Nanobody substitutions against a PilZ domain-containing protein

The binder covers a surface made mostly of beta strands and their adjoining loops on a PilZ domain-containing protein from Gammaproteobacteria. Aliphatic and aromatic side chains lie there among polar and charged ones. The binder is a nanobody, which meets this surface mainly through its three variable loops, CDR1, CDR2 and CDR3.

Target sequence: MKFCLALPKAERKLLTPSGTAFALTVDSNTFGYFQTGAPIQWQFTLRVTPQHYVELPDPPRVRQVKEQPDEHWLTIERVENFDGELLKQLITWSYQQAQTL

Starting nanobody: EVQLVESGGGLVQAGGSLRLSCVASGIPISRMVIAWYRQPPGNERDWVATILLDTTYYADSVKGRFTVSRDNAKNTLYLQMNSLEPEDTATYYCWDILRDIWGQGTLVTVSS

Here is the predicted structure of the unmutated complex.
């Protein structure tokens, strides 16, 4: 995801030696996660507003992460098929939240 | 400041089980990405597992025998180790990948 790495101070951190997962961070706070094996078929997980957490889910394509429900993470199953303009707006919001942590 | 403290290591016979704890302080463990690593005597650190939100990744050598779990209320990550083998003897560390912070380690010795 080129857009994410163009954000000021954004970094990519490998989470597994094989490269099946990585985090996108600003100031050591995560604003997104990429997971799975094929680069063009990546799941992308990010924080969203409480309103989007309720309204955007569309299983199986967009699902809630329930393990930390107060943090409002959503997973987009095949991010390459998601609305690119909406995705940029969502990423920007998640990034701004990570900066304030 | 962010700190990680491992515990639960000890001496166990082959085939036995142990549960290790990694207690985080300074920030909620829910905002961390933590991996378990181990260092066998005289060897380099080896990756064991990484937990991230709702997904856990395991090294092939421990799949089916080791399980990672999280208790957010206690700010603690666990490594349940079953069917232990002498080759599992090592100092076990948890690592905050995002901040590059390691715990002190806890020694596990598996005797035959």

All structures and binding effects described here are computed, not measured. Residues are numbered sequentially along each chain, without an antibody numbering scheme. Each mutant is built from and compared with the parent, the best design up to that point.

Mutant 1. Ser30→Phe + Tyr57→Leu + Leu98→Ala. In CDR1, Ser30 hydrogen-bonds to target Gln68 and Glu71. In CDR2, Tyr57 touches target Thr16 and Ala21 and hydrogen-bonds to Gln35. In CDR3, Leu98 rests against target Lys13, its backbone bonded to Ser28. Predicted affinity rises, and this mutant becomes the parent. Phe30 lies against target Gln68 and Glu71, Leu57 retains target Thr16, and Ala98 touches target Ser28. The broad phenyl ring may repay the lost hydrogen bonds, but its contribution is not isolated.

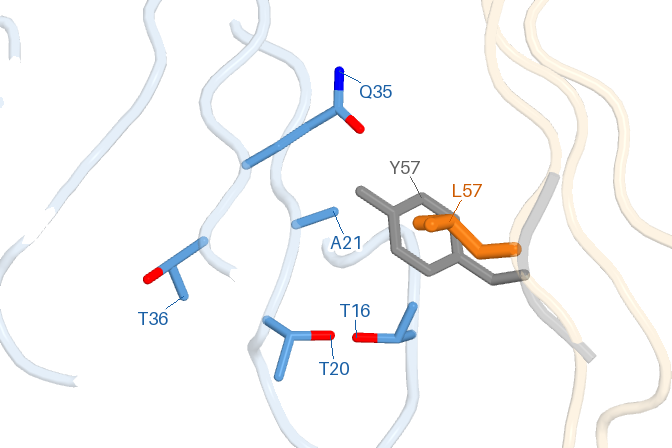
Tyr57→Leu near target Thr16, Ala21 and Gln35, with the old side chain gray, the new one orange and target residues blue. Here and below, any dashes link polar atoms that lie close in one sampled model; the text follows the consensus of the predictions, so the two can differ.

Mutant 2. Val33→Thr + Asp54→Met + Leu57→Val. Val33 in CDR1 contacts target Leu15 and Tyr33, Asp54 in CDR2 forms a salt bridge with target Arg63, and Leu57 touches target Thr16. The calculation disfavors the combination. Thr33 adds a hydrogen bond to target Tyr33 and the packing partners stay the same, but Met54 cannot make the salt bridge. That loss, or a hydroxyl placed beside nonpolar target Leu15, may be the cost.

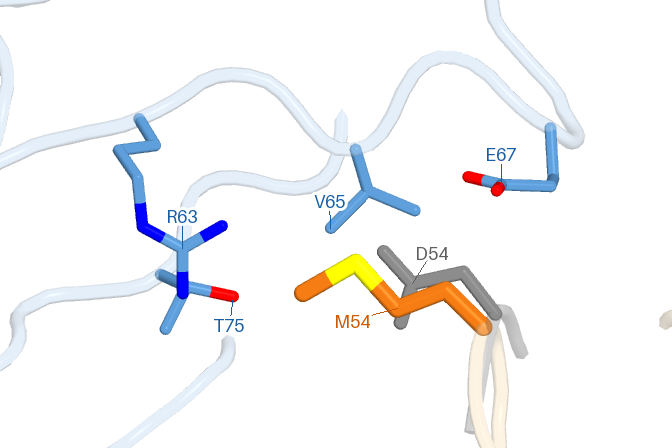
Asp54→Met beside target Arg63, Val65 and Glu67.

Mutant 3. Phe30→Asn + Thr55→Tyr + Ile97→Asp. Phe30 covers target Gln68 and Glu71, Thr55 in CDR2 grazes target Gln35, and Ile97 in CDR3 sits against target Leu15. Predicted affinity falls sharply. No reliable bound arrangement emerges, so the new contacts are unknown. Burying a carboxylate against leucine is one plausible penalty.

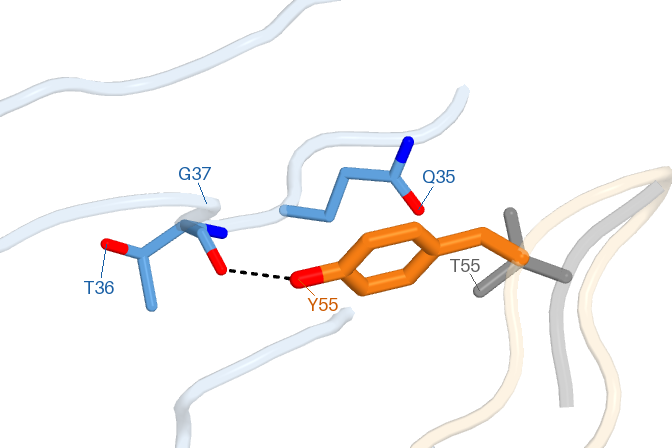
Thr55→Tyr with target Gln35, Thr36 and Gly37.

Mutant 4. Phe30→Tyr + Leu57→Phe + Ile97→Tyr. On the target, the outgoing residues touch Gln68 and Glu71, Thr16, and Leu15, respectively. Predicted affinity is much lower. Phe57 extends to target Ala21 and Gln35, while Tyr97 reaches target Lys13, Ala23 and Thr25 and hydrogen-bonds to Thr30. Binder Arg99, however, loses its hydrogen bond to target Asn29. The larger ring at 97 may displace CDR3 even as it gains neighbors.

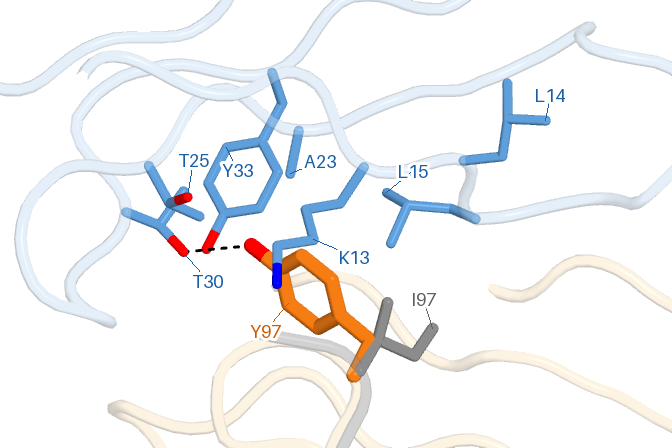
Ile97→Tyr among target Lys13, Leu15, Ala23, Thr25 and Thr30.

Mutant 5. Thr50→Ile + Leu53→Ile + Asp54→Asn. All lie in CDR2: Thr50 hydrogen-bonds to the backbone of target Leu15, Leu53 nestles among target Tyr33, Val65 and Trp73, and Asp54 pairs with target Arg63. The set is predicted to diminish binding greatly, and the complex cannot be modelled with confidence. Isoleucine lacks threonine's hydroxyl and asparagine lacks aspartate's charge, so both polar interactions may suffer.

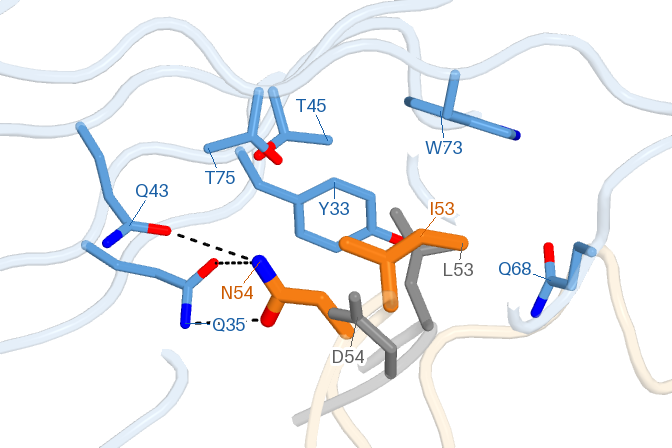
Leu53→Ile + Asp54→Asn near target Tyr33, Gln35 and Trp73.

Mutant 6. Leu53→Ile + Ile97→Lys + Arg99→Lys. Leu53 contacts target Tyr33, Val65 and Trp73, Ile97 meets target Leu15, and Arg99 in CDR3 hydrogen-bonds to target Ser28 and Asn29. Predicted affinity drops steeply. Lys99 preserves those bonds, Ile53 loses target Tyr33, and Lys97 bonds to the backbone of target Leu14 while still touching Leu15. A charge at this nonpolar contact may cost more than the new bond returns.

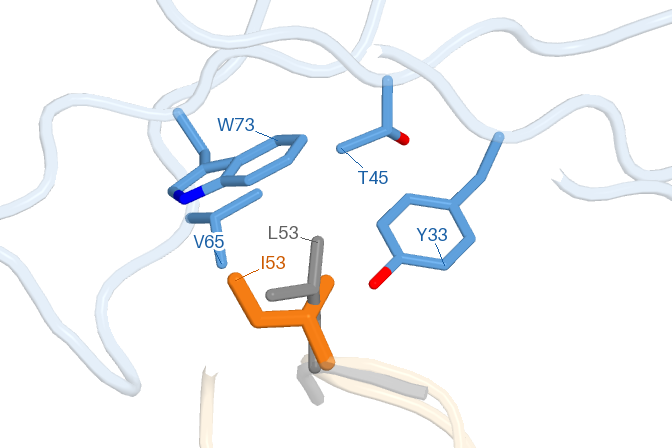
Leu53→Ile with target Tyr33, Val65 and Trp73.

Mutant 7. Leu53→Ile + Asp54→Lys + Leu57→Trp. Leu53 occupies the target's Tyr33, Val65 and Trp73 patch, Asp54 pairs with target Arg63, and Leu57 touches only target Thr16. Predicted affinity is essentially unchanged, and the parent stays. Trp57 spreads over target Leu15, Thr16, Ala21 and Tyr33 and hydrogen-bonds to Gln35. Meanwhile, Lys54 brings a like charge near target Arg63, Ile53 loses target Val65, and binder Val33 and Ile97 lose their packing. Gains from the indole may offset these losses.

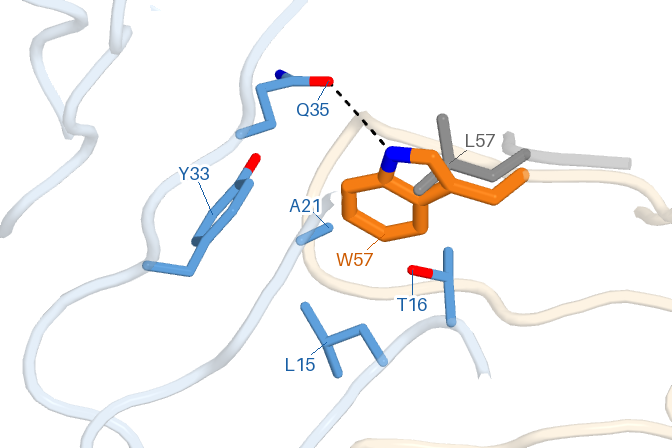
Leu57→Trp beside target Leu15, Thr16, Ala21, Tyr33 and Gln35.

Mutant 8. Phe30→Tyr + Arg31→Trp + Ile97→Thr. Phe30 rests on target Gln68 and Glu71, its CDR1 neighbor Arg31 forms a salt bridge with that glutamate, and Ile97 contacts target Leu15. This mutant is strongly disfavored by the calculation, which finds no dependable placement for it. Removing the salt bridge and shrinking the nonpolar surface at 97 could both contribute.

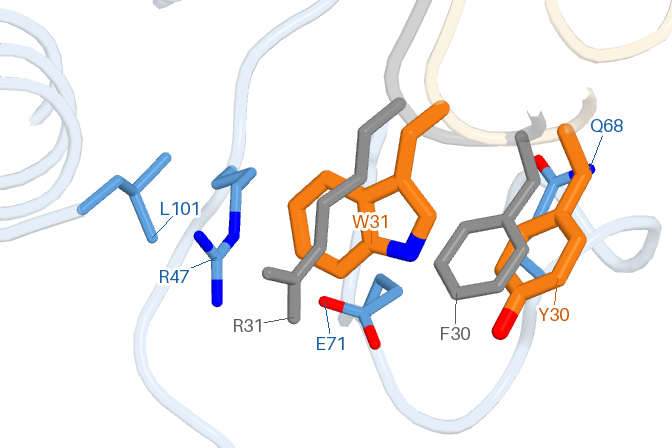
Phe30→Tyr + Arg31→Trp near target Arg47, Gln68, Glu71 and Leu101.

Mutant 9. Phe30→Tyr + Leu52→Pro + Leu53→Asn. Phe30 touches target Gln68 and Glu71, Leu52 in CDR2 meets target Leu15, Tyr33 and Gln35, and Leu53 meets target Tyr33, Val65 and Trp73. Predicted affinity is lower. Tyr30 keeps the same partners, Pro52 loses target Gln35, and Asn53 gives up target Val65 while hydrogen-bonding to Tyr33. An amide probably suits this hydrophobic patch less well than leucine, and proline may also strain the loop.

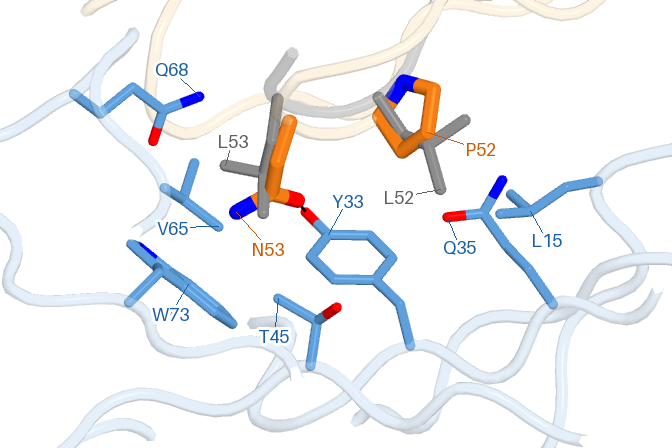
Leu52→Pro + Leu53→Asn with target Leu15, Tyr33, Val65 and Trp73.

Mutant 10. Thr55→Glu + Leu57→Phe + Arg99→Ile. Thr55 brushes target Gln35, Leu57 contacts target Thr16, and Arg99 hydrogen-bonds to target Ser28 and Asn29. These substitutions are predicted to diminish binding. Phe57 adds target Ala21 and Gln35, and the backbone of binder Ala98 bonds to target Ser28, but Ile99 makes neither of arginine's bonds. Glu55 only skims target Gln35 and Arg63, while binder Asp54 loses its salt bridge. The polar losses may outweigh the added packing.

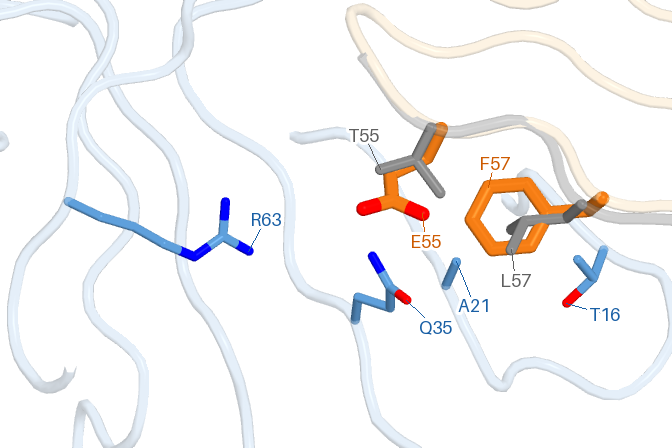
Thr55→Glu + Leu57→Phe beside target Thr16, Ala21, Gln35 and Arg63.

Mutant 11. Phe30→Val + Arg31→Met + Leu53→Ile. Phe30 lies on target Gln68 and Glu71, Arg31 pairs with target Glu71, and Leu53 contacts target Tyr33, Val65 and Trp73. Predicted affinity falls far below the parent's. Val30 and Ile53 retain those partners, but Met31 touches target Leu101 instead, and binder Asp54 also loses its bridge to target Arg63. Losing the charge pairs in both loops may account for the fall.

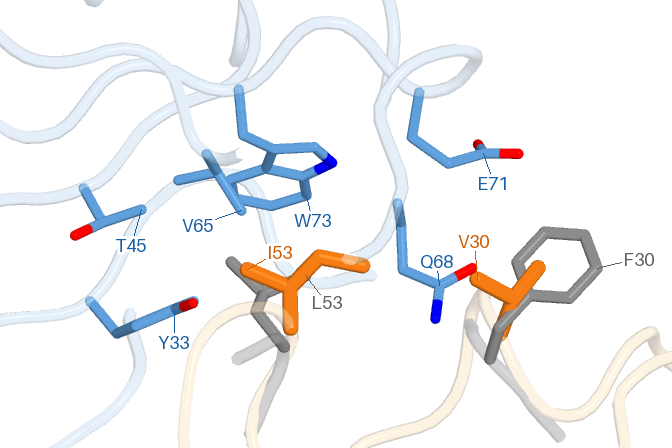
Phe30→Val + Leu53→Ile among target Tyr33, Gln68, Glu71 and Trp73.

Mutant 12. Leu52→Tyr + Leu53→Asn + Ile97→Lys. Leu52 touches target Leu15, Tyr33 and Gln35, Leu53 sits in the patch around target Trp73, and Ile97 meets target Leu15. The calculation heavily disfavors this set. Tyr52 hydrogen-bonds to target Gln35, Asn53 keeps leucine's neighbors, and Lys97 again bonds to the backbone of target Leu14. The contacts alone do not explain the result, though stripping water from polar groups at 53 and 97 could be costly.

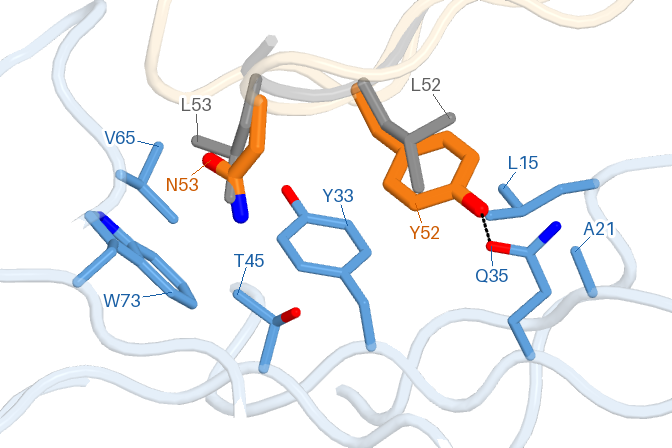
Leu52→Tyr + Leu53→Asn near target Leu15, Tyr33, Gln35 and Trp73.

Mutant 13. Asp54→Ser + Thr55→His + Ala98→Pro. Asp54 pairs with target Arg63 and touches Val65 and Glu67, Thr55 scarcely reaches target Gln35, and Ala98 contacts target Ser28. Predicted affinity is higher, and all three substitutions pass into the new parent. Ser54 retains only target Glu67, His55 hydrogen-bonds to target Gln35, and Pro98 lies against target Thr25 and Ser28. The new bond and a possibly stiffer CDR3 may outweigh the salt bridge, which appears dispensable in this combination.

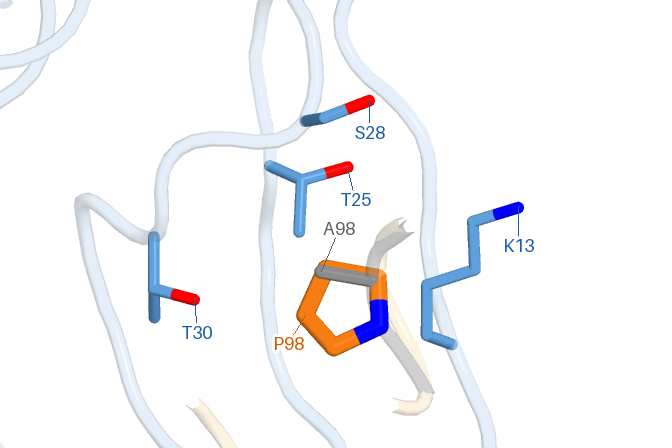
Ala98→Pro with target Lys13, Thr25, Ser28 and Thr30.

Mutant 14. Thr50→Phe + Ile97→Trp + Arg99→Ser. Thr50 bonds to the backbone of target Leu15, Ile97 leans on the same residue, and Arg99 bonds to target Ser28 and Asn29. Predicted affinity is far lower, with no trustworthy model of the complex. Large rings may crowd target Leu15, and serine is probably too short to replace arginine.

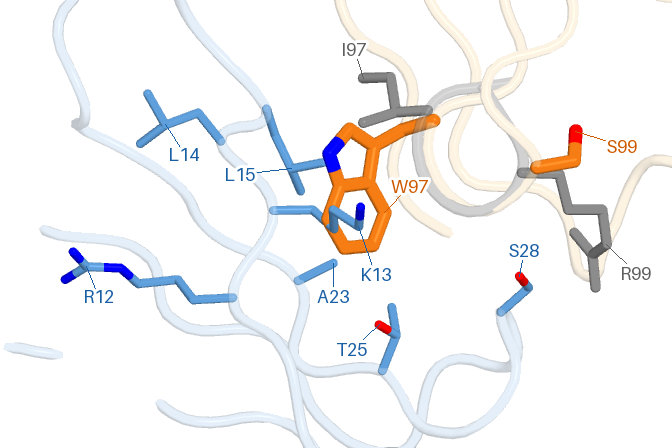
Ile97→Trp + Arg99→Ser, laid onto the parent's pose, near target Lys13, Leu15, Thr25 and Ser28.

Mutant 15. Thr50→Ser + Leu53→Val + Pro98→Leu. Thr50 hydrogen-bonds to target Leu15, Leu53 touches target Tyr33, Val65 and Trp73, and Pro98 meets target Thr25 and Ser28. Together they are predicted to diminish binding severely. Ser50 keeps the bond and Leu98 adds target Lys13, but Val53 exchanges target Val65 for Gln68. Binder Val33 loses target Leu15, and binder Arg99 its bond to target Asn29. Shorter CDR2 side chains and a looser CDR3 may shift how the nanobody sits.

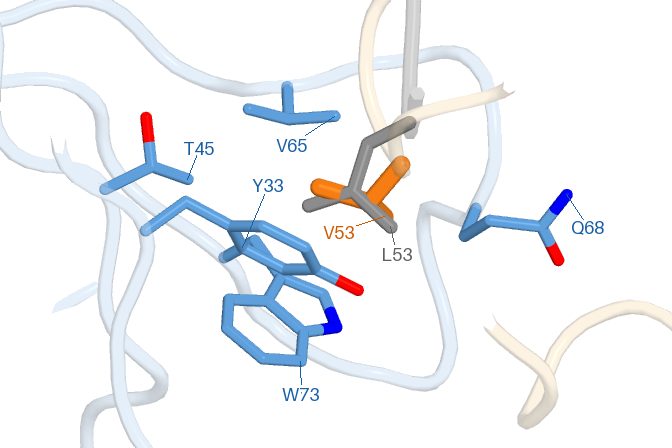
Leu53→Val beside target Tyr33, Val65, Gln68 and Trp73.

Mutant 16. Phe30→Glu + Leu53→Phe + Ser54→Val. Phe30 covers target Gln68 and Glu71, Leu53 fills the patch by target Trp73, and Ser54 touches target Glu67. A large fall in predicted affinity follows. Glu30 makes only a backbone hydrogen bond to target Gln68, Phe53 adds target Thr45 and Gln68, and binder Arg99 loses its bond to target Ser28. Repulsion between Glu30 and target Glu71 is plausible, as is crowding at 53.

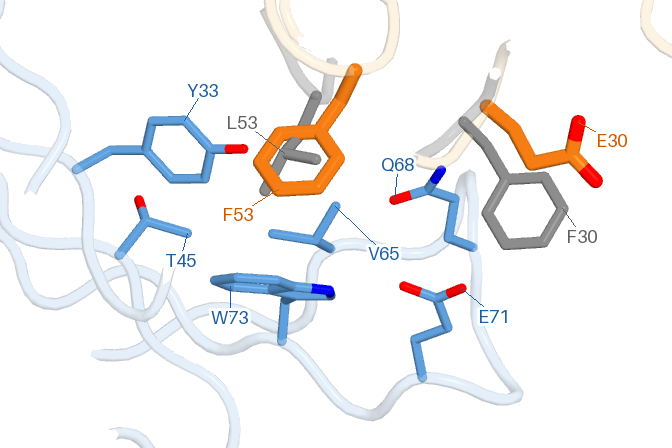
Phe30→Glu + Leu53→Phe with target Tyr33, Thr45, Gln68, Glu71 and Trp73.

Mutant 17. Phe30→Ser + Leu52→Asp + Pro98→Gly. Phe30 contacts target Gln68 and Glu71, Leu52 lightly touches target Leu15 and Gln35 in this parent, and Pro98 rests on target Thr25 and Ser28. The calculation strongly disfavors the mutant and leaves its position on the target uncertain. Reduced packing, a charge near target Leu15 and a more flexible CDR3 are all possible causes.

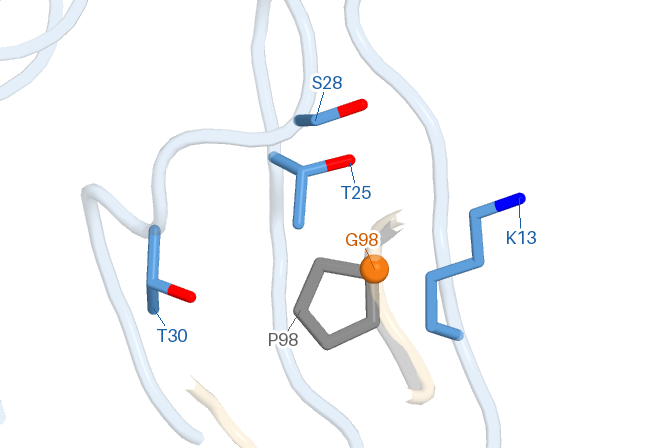
Pro98→Gly near target Lys13, Thr25, Ser28 and Thr30.

The best design is mutant 13, which carries Ser30→Phe + Asp54→Ser + Thr55→His + Tyr57→Leu + Leu98→Pro relative to the start. Its predicted affinity is much higher than that of the starting nanobody, and its interface is modelled with moderate confidence.

Final nanobody: EVQLVESGGGLVQAGGSLRLSCVASGIPIFRMVIAWYRQPPGNERDWVATILLSHTLYADSVKGRFTVSRDNAKNTLYLQMNSLEPEDTATYYCWDIPRDIWGQGTLVTVSS

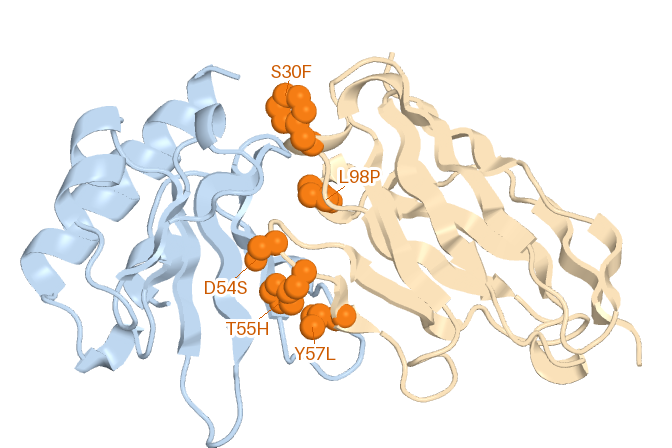
The whole final complex, with the target pale blue, the binder pale orange and side chains that differ from the start as orange spheres.

The predictions favor a binder with medium-sized aliphatic side chains on the target's hydrophobic surface: Ile97 against target Leu15, Val33 against target Leu15 and Tyr33, and Leu53 among target Tyr33, Val65 and Trp73. Around these, they favor Phe30 over target Gln68 and Glu71, and a compact residue at 98, proline in the best design. Leu57 and the unvaried framework residue Trp47 cover target Thr16. Tryptophan at 57 appears tolerated, as does isoleucine at 53 alongside it.

The favored hydrogen bonds run from Thr50 to the backbone of target Leu15, from His55 to target Gln35, and from Arg99 to target Ser28 and Asn29. The predictions also support keeping binder Arg31 and Leu52, whereas position 54 need not be acidic.

Every mutant that replaces binder Thr50 or Ile97 is strongly disfavored. The calculations also argue against polar, smaller or aromatic residues at 53, against acids at 30 or 52, and against adding bulk merely to gain contacts. Because the substitutions always come in groups, each preference for a single position remains an inference.